# Fitting a nanobody to a helix among charged loops

How do you hold on to a surface that is greasy and charged at once? Our target, a 4-fold beta flower domain-containing protein, offered a short helix with exposed hydrophobic side chains, surrounded by loops bearing lysines and aspartates. Covering hydrocarbon is generally favorable, but stripping water from a charge has a price.

The target sequence: MKLCLTLMMMFAFSITEAQEISLFNTNGKAVAYIDTVDKDLTIYLWSGKPVAFISGEDVYGFNGKHLGWYAKGIVRDHKGDQVGVTKKATNMYTEYEPYKSSKQYKPYKGHKEYAPYKPYWSTSWSDTDLKIFLLQGTND

The starting nanobody: QVQLVESGGGLVQVGGSLRLSCVVSGSSFGSYGVGWYRQAPGKRREMVADILGSRSIHYAGSVKGRFTISRDNAKKTSYLQMNNVKPEDTGVYYCRLISEDKYWGQGTQVTVSS

Folding the sequences together gives this model.
Amino acid sequence: MKLCLTLMMMFAFSITEAQEISLFNTNGKAVAYIDTVDKDLTIYLWSGKPVAFISGEDVYGFNGKHLGWYAKGIVRDHKGDQVGVTKKATNMYTEYEPYKSSKQYKPYKGHKEYAPYKPYWSTSWSDTDLKIFLLQGTND
Amino acid sequence: QVQLVESGGGLVQVGGSLRLSCVVSGSSFGSYGVGWYRQAPGKRREMVADILGSRSIHYAGSVKGRFTISRDNAKKTSYLQMNNVKPEDTGVYYCRLISEDKYWGQGTQVTVSS
């Protein structure tokens, strides 16, 4: 009885740690993360700033701008180039993940643009850094 | 202290051309995206163009094919070339650094006259 309870608590801690999926830029630096518990699948910068949300495979800014796509652990721009990756989706060395700042208040969602047709996915990296890419979705 | 100063606004005739400049001081300019926005009287500020990387350039549909955004990192300057201007292009034009902090210029007036 005690062993089963201990195992359930350990399992719950594992689930909690999987709730935030880190996104790395081309240099292997953790720049942002996806909050998978949030029904909006909100993307936060490491500073805690909410910058985007995921609807299906579409990545939107809170201003409603379509930014690109998230599929198979890869964030892609409108050219189909990689702009951000999860650890599981890359063989690249990823740097140590520093402590995240507290989440800031989420803004209301703007009216979403129509998503463009998906391009062919490339193996190339975008020349836009992940942080700048995500920030284009803010009105500030 | 980061400062953005727009210049090059003024009066321009329909079908004419104008080049706006945004000079940035007090920052590492090359590490930021740059955006141009405009606000007509009684309307919301709207994006006109941005340049996020050398090949990552986007335009509002209303200006695509007529306006060209560029940057010169050595001069810490972004340019907005406005060609074939229309009356609806009238407004105050602002440049912005795309960053976590709020870096905006004070704006430059463009007035398109017939």

Every structure and binding outcome here was computed, and none was measured in an assay. Residues are numbered sequentially along each chain, without an antibody numbering scheme.

In the starting model, the binder's L52 and I98 lay against the helix, while its R96 and E100 made polar contacts nearby. A script chose the mutations, building each variant on the best design so far, which I'll call the baseline.

## The rim of the interface

We began with S54P, in the binder's CDR2. The predicted verdict on binding: improved. Serine had hydrogen-bonded to the target's D127 through both backbone and side chain, whereas proline simply rested against it. Why would giving up hydrogen bonds help? Proline restricts the backbone, so perhaps it held the loop in a useful shape. S54P entered the baseline.

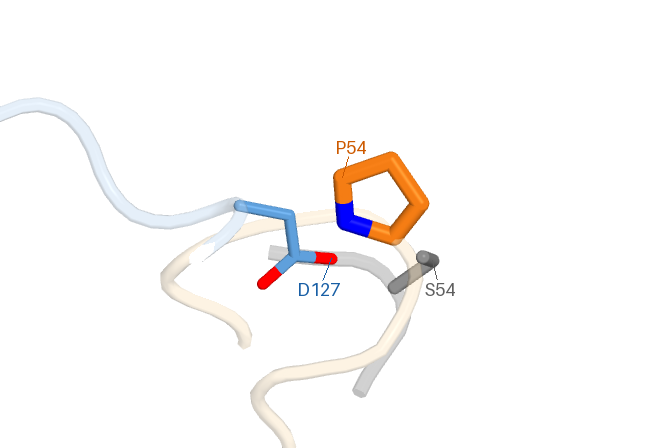
S54P beside the target's D127, with the old side chain gray, the new one orange and the target blue. In every panel, a dashed line is a polar contact in that particular model; some don't hold up in repeat predictions, and the text doesn't count them.

Next came K102A, in CDR3, which likely won on predicted binding against the baseline. Both lysine and alanine leaned on the target's D140. The lysine had formed no salt bridge there, so its long, flexible side chain may have cost more than it returned. We kept the alanine.

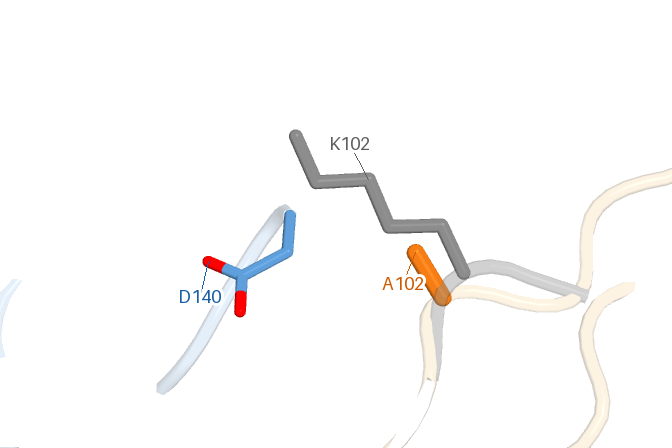
K102A beside the target's D140.

Following S31K, in CDR1, the nanobody was predicted to bind about as strongly as before. Either residue only grazed the target's I132, apparently leaving the added charge little to do. The baseline kept its serine.

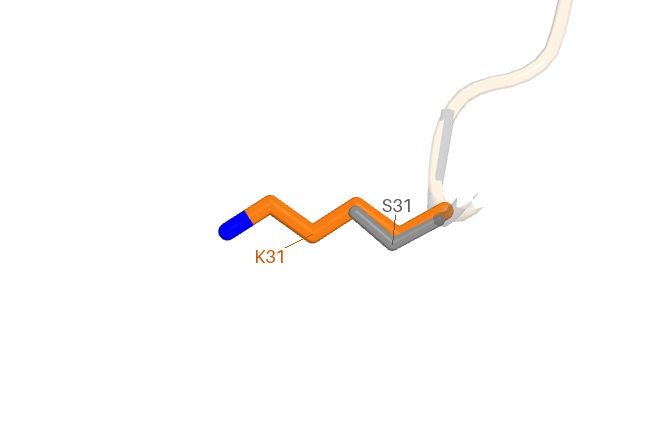
S31K, with no target residue near enough to draw.

Modelled binding after P54H, back in CDR2, deteriorated. Histidine restored a backbone hydrogen bond to the target's D127, and the binder's D50 regained a salt bridge to the target's K65 that the starting design had shown. Those gains don't explain a loss. However, proline had now outranked both serine and histidine, which fitted the idea that loop shape mattered, and it stayed.

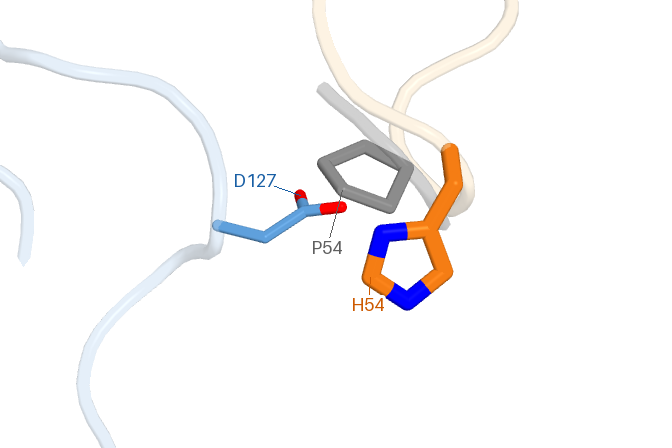
P54H beside the target's D127.

## The helix and the loop beyond it

For R96W, in CDR3, the computed verdict was much worse binding. Arginine had donated hydrogen bonds to the backbone of the target's L135 and T138, and to the T138 side chain. With tryptophan, the nanobody could not be placed reliably. A rigid indole presumably could not reproduce arginine's reach and spread of donors. R96 remained.

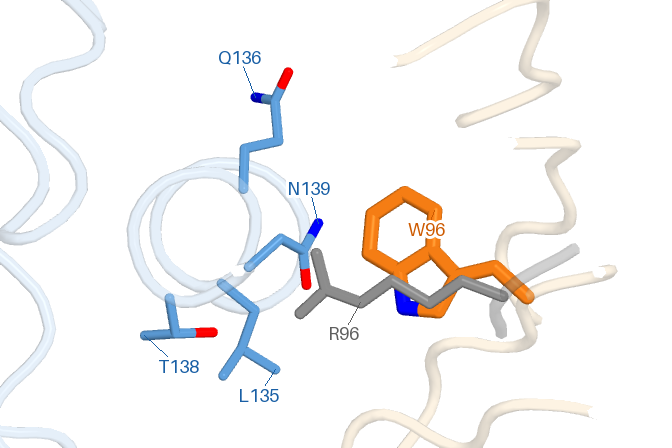
R96W with the target's L135, Q136, T138 and N139.

Against the baseline, L52R in CDR2 likely lost on predicted binding, and by a wide margin. Leucine had nestled against the target's T128, I132 and Q136, while the arginine variant gave no trustworthy arrangement. I would infer that a long, charged side chain was a poor match for this partly hydrophobic patch. We retained leucine.

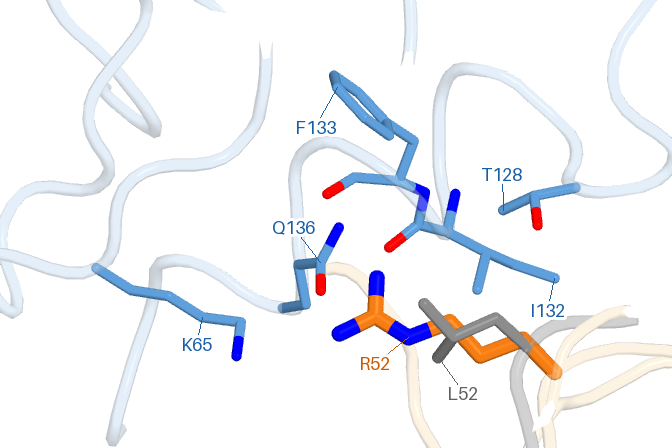
L52R laid onto the earlier design's pose, with the target's K65, T128, I132, F133 and Q136.

## Where the CDRs flank the helix

Following S31G, expected binding was about as strong as before. Glycine, like serine and lysine, merely brushed the target's I132. This CDR1 position seemed indifferent to the side chains tried, and the baseline stood.

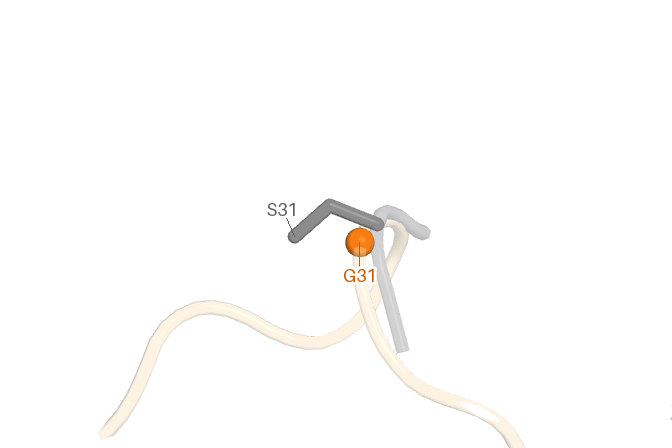
S31G, with no target residue close enough to show.

Predicted binding after G33A, G53S and I98L, one mutation in each CDR, remained comparable. Alanine settled against the target's I132, and serine hydrogen-bonded to its D127 and T128, where the glycines had hardly made contact. Leucine kept isoleucine's contact with the target's L135 and also reached Q136. Elsewhere, the binder's E100 gained packing against the target's K131, while its P54 came away from D127. A busier interface was no better overall, and none of this was carried forward.

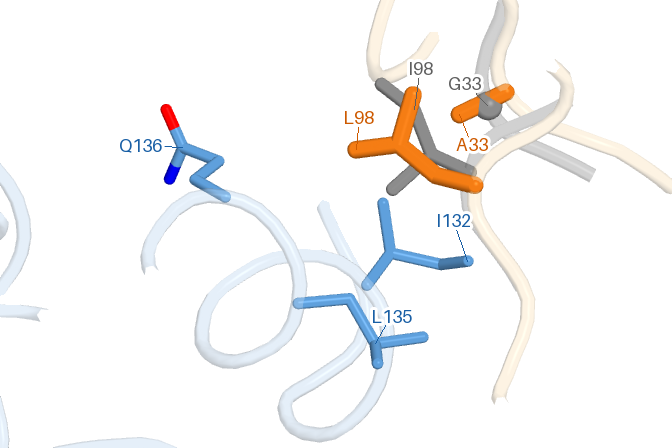
I98L and G33A with the target's I132, L135 and Q136.

For R55K, in CDR2, the modelled binding verdict was steady. Lysine preserved the backbone hydrogen bond to the target's D127, but lost arginine's packing there and its backbone bond to the target's K79. The binder's W104 also lost its hydrogen bond to the target's D140 backbone. These losses apparently cost little, but with no gain, arginine stayed.

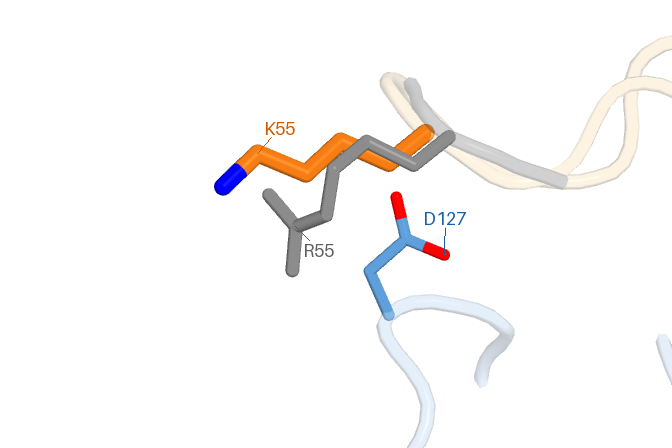
R55K beside the target's D127.

Set against the baseline, S99V in CDR3 likely lost on computed binding. Neither residue did more than skim the target's L135, and the contact changes lay elsewhere. The binder's E100 gained packing on the target's K131, but P54 left the target's D127, and R55 lost its backbone bonds to the target's K79 and D127. Branched valine may have shifted how the nanobody sat, loosening CDR2. We set it aside.

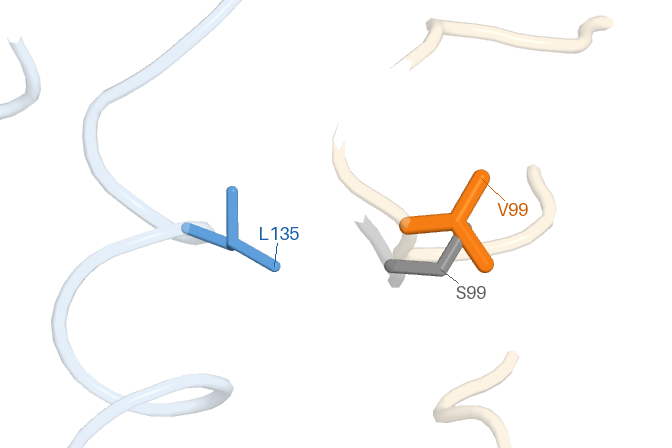
S99V beside the target's L135.

Following S31K, G53S and R55N together, the nanobody was predicted to bind more strongly. K31, in CDR1, made no lasting contact. In CDR2, S53 packed against and hydrogen-bonded to the target's D127 and T128, which glycine had scarcely reached. N55 kept arginine's backbone bonds and added a side-chain hydrogen bond to D127, although the binder's P54 lost its packing on that aspartate and S56 its bond to it.

Farther away, the framework's R45 gained a backbone hydrogen bond to the target's N139, while the binder's M47 packed against the target's K65 and D50 formed a salt bridge with it. Short polar side chains plausibly suited the D127 loop. S31K alone had been neutral, which pointed toward the CDR2 pair, but neither of those was tested alone. All three mutations joined the baseline.

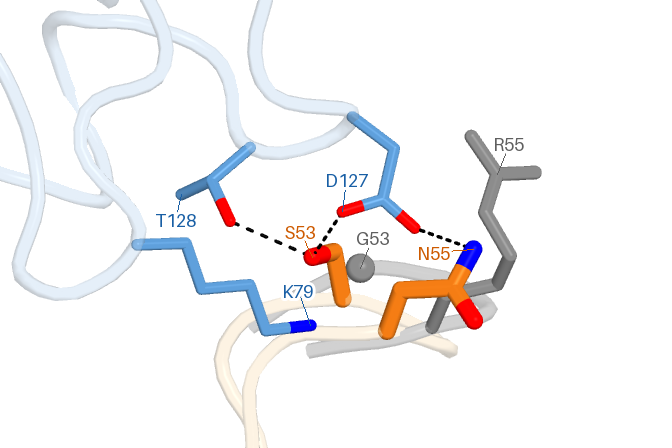
R55N and G53S with the target's K79, D127 and T128.

## Around the target's L135 and D127

Modelled binding after G33A, H58Y and I98L deteriorated sharply. Beforehand, the binder's G33 had lightly touched the target's I132, H58 in CDR2 had skirted its K65, H78 and Q136, and I98 had rested on its L135. Afterward there was no dependable pose to inspect, and this variant could not tell us which mutation was responsible. None was kept.

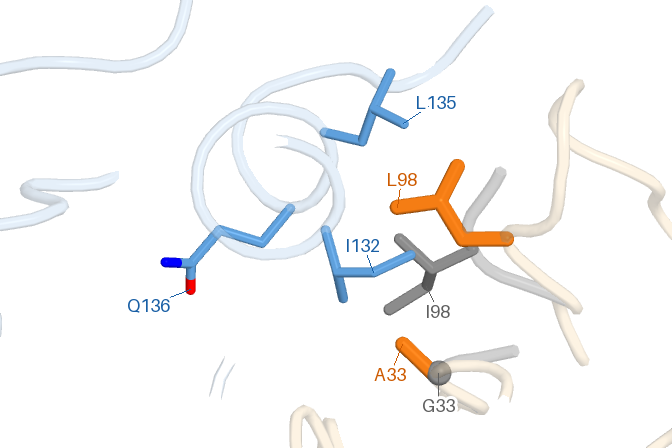
I98L and G33A laid onto the earlier design's pose, with the target's I132, L135 and Q136.

For S28N, N55R and I98L, the predicted verdict was that binding worsened. Position 28, in CDR1, had no stable contact either way. Arginine replaced asparagine's side-chain hydrogen bond to the target's D127 with a salt bridge, and leucine still met the target's L135. Yet the binder's R96 lost its bond to the L135 backbone, and the framework contacts of R45 and M47 disappeared. Those losses may have outweighed the new charge pair. The baseline held.

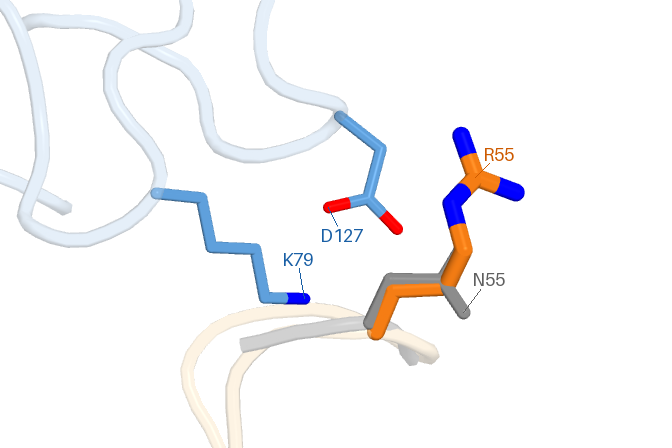
N55R with the target's K79 and D127.

Against the baseline, I98L alone likely lost heavily on predicted binding. Isoleucine had sat against the target's L135, but with leucine no convincing complex emerged. These residues are isomers, so the position of the branch probably mattered, for packing or for CDR3 shape. Context seemed to matter too: the I98L combinations that contained R55 had kept a pose, and one had even tied. Isoleucine stayed.

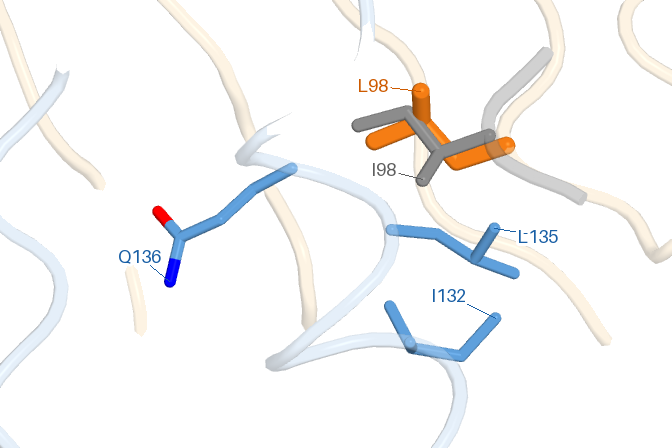
I98L laid onto the earlier design's pose, with the target's I132, L135 and Q136.

Following S53N, in CDR2, the nanobody was expected to bind far more weakly. Asparagine still hydrogen-bonded to the target's T128, but lost serine's bond to D127 and its packing on both. The binder's N55 also lost its backbone bond and packing with D127, and R45 let go of the target's N139. The larger amide probably did not fit where a hydroxyl had, and we kept serine.

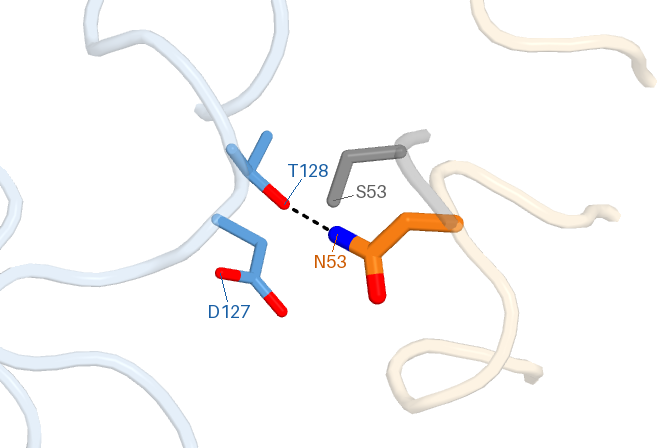
S53N with the target's D127 and T128.

## The interface as a whole

The best design carried S31K, G53S, S54P, R55N and K102A. Its predicted binding was far better than the starting nanobody's, and its interface was modelled with confidence.

Its sequence: QVQLVESGGGLVQVGGSLRLSCVVSGSSFGKYGVGWYRQAPGKRREMVADILSPNSIHYAGSVKGRFTISRDNAKKTSYLQMNNVKPEDTGVYYCRLISEDAYWGQGTQVTVSS

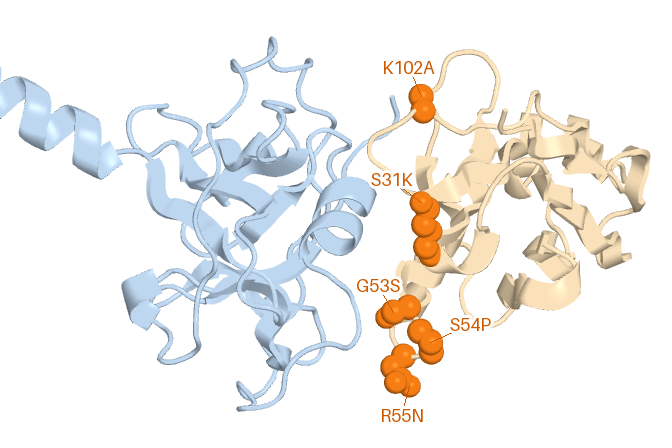
The whole final complex, with the target pale blue, the binder pale orange and side chains that differ from the start as orange spheres.

So what does this target want from a binder? At the helix, the predictions favor hydrophobic side chains of particular shapes: leucine at binder position 52 and isoleucine at 98. Where the helix ends, they favor arginine at 96, donating hydrogen bonds to the target's backbone. Beside the target's D127, they favor proline at 54 and compact polar residues, with serine at 53 and asparagine at 55 supported as a combination. Alanine is preferred to lysine at 102, while 31 is tolerant.

The binder's D50 and E100 pair with the target's K65 and K131, and its framework residues R45, M47 and W104 extend the interface, though none of these was varied. The predictions argue against arginine at 52, a bulkier amide at 53, histidine at 54, tryptophan at 96 and valine at 99, and against assuming that leucine can stand in for isoleucine at 98.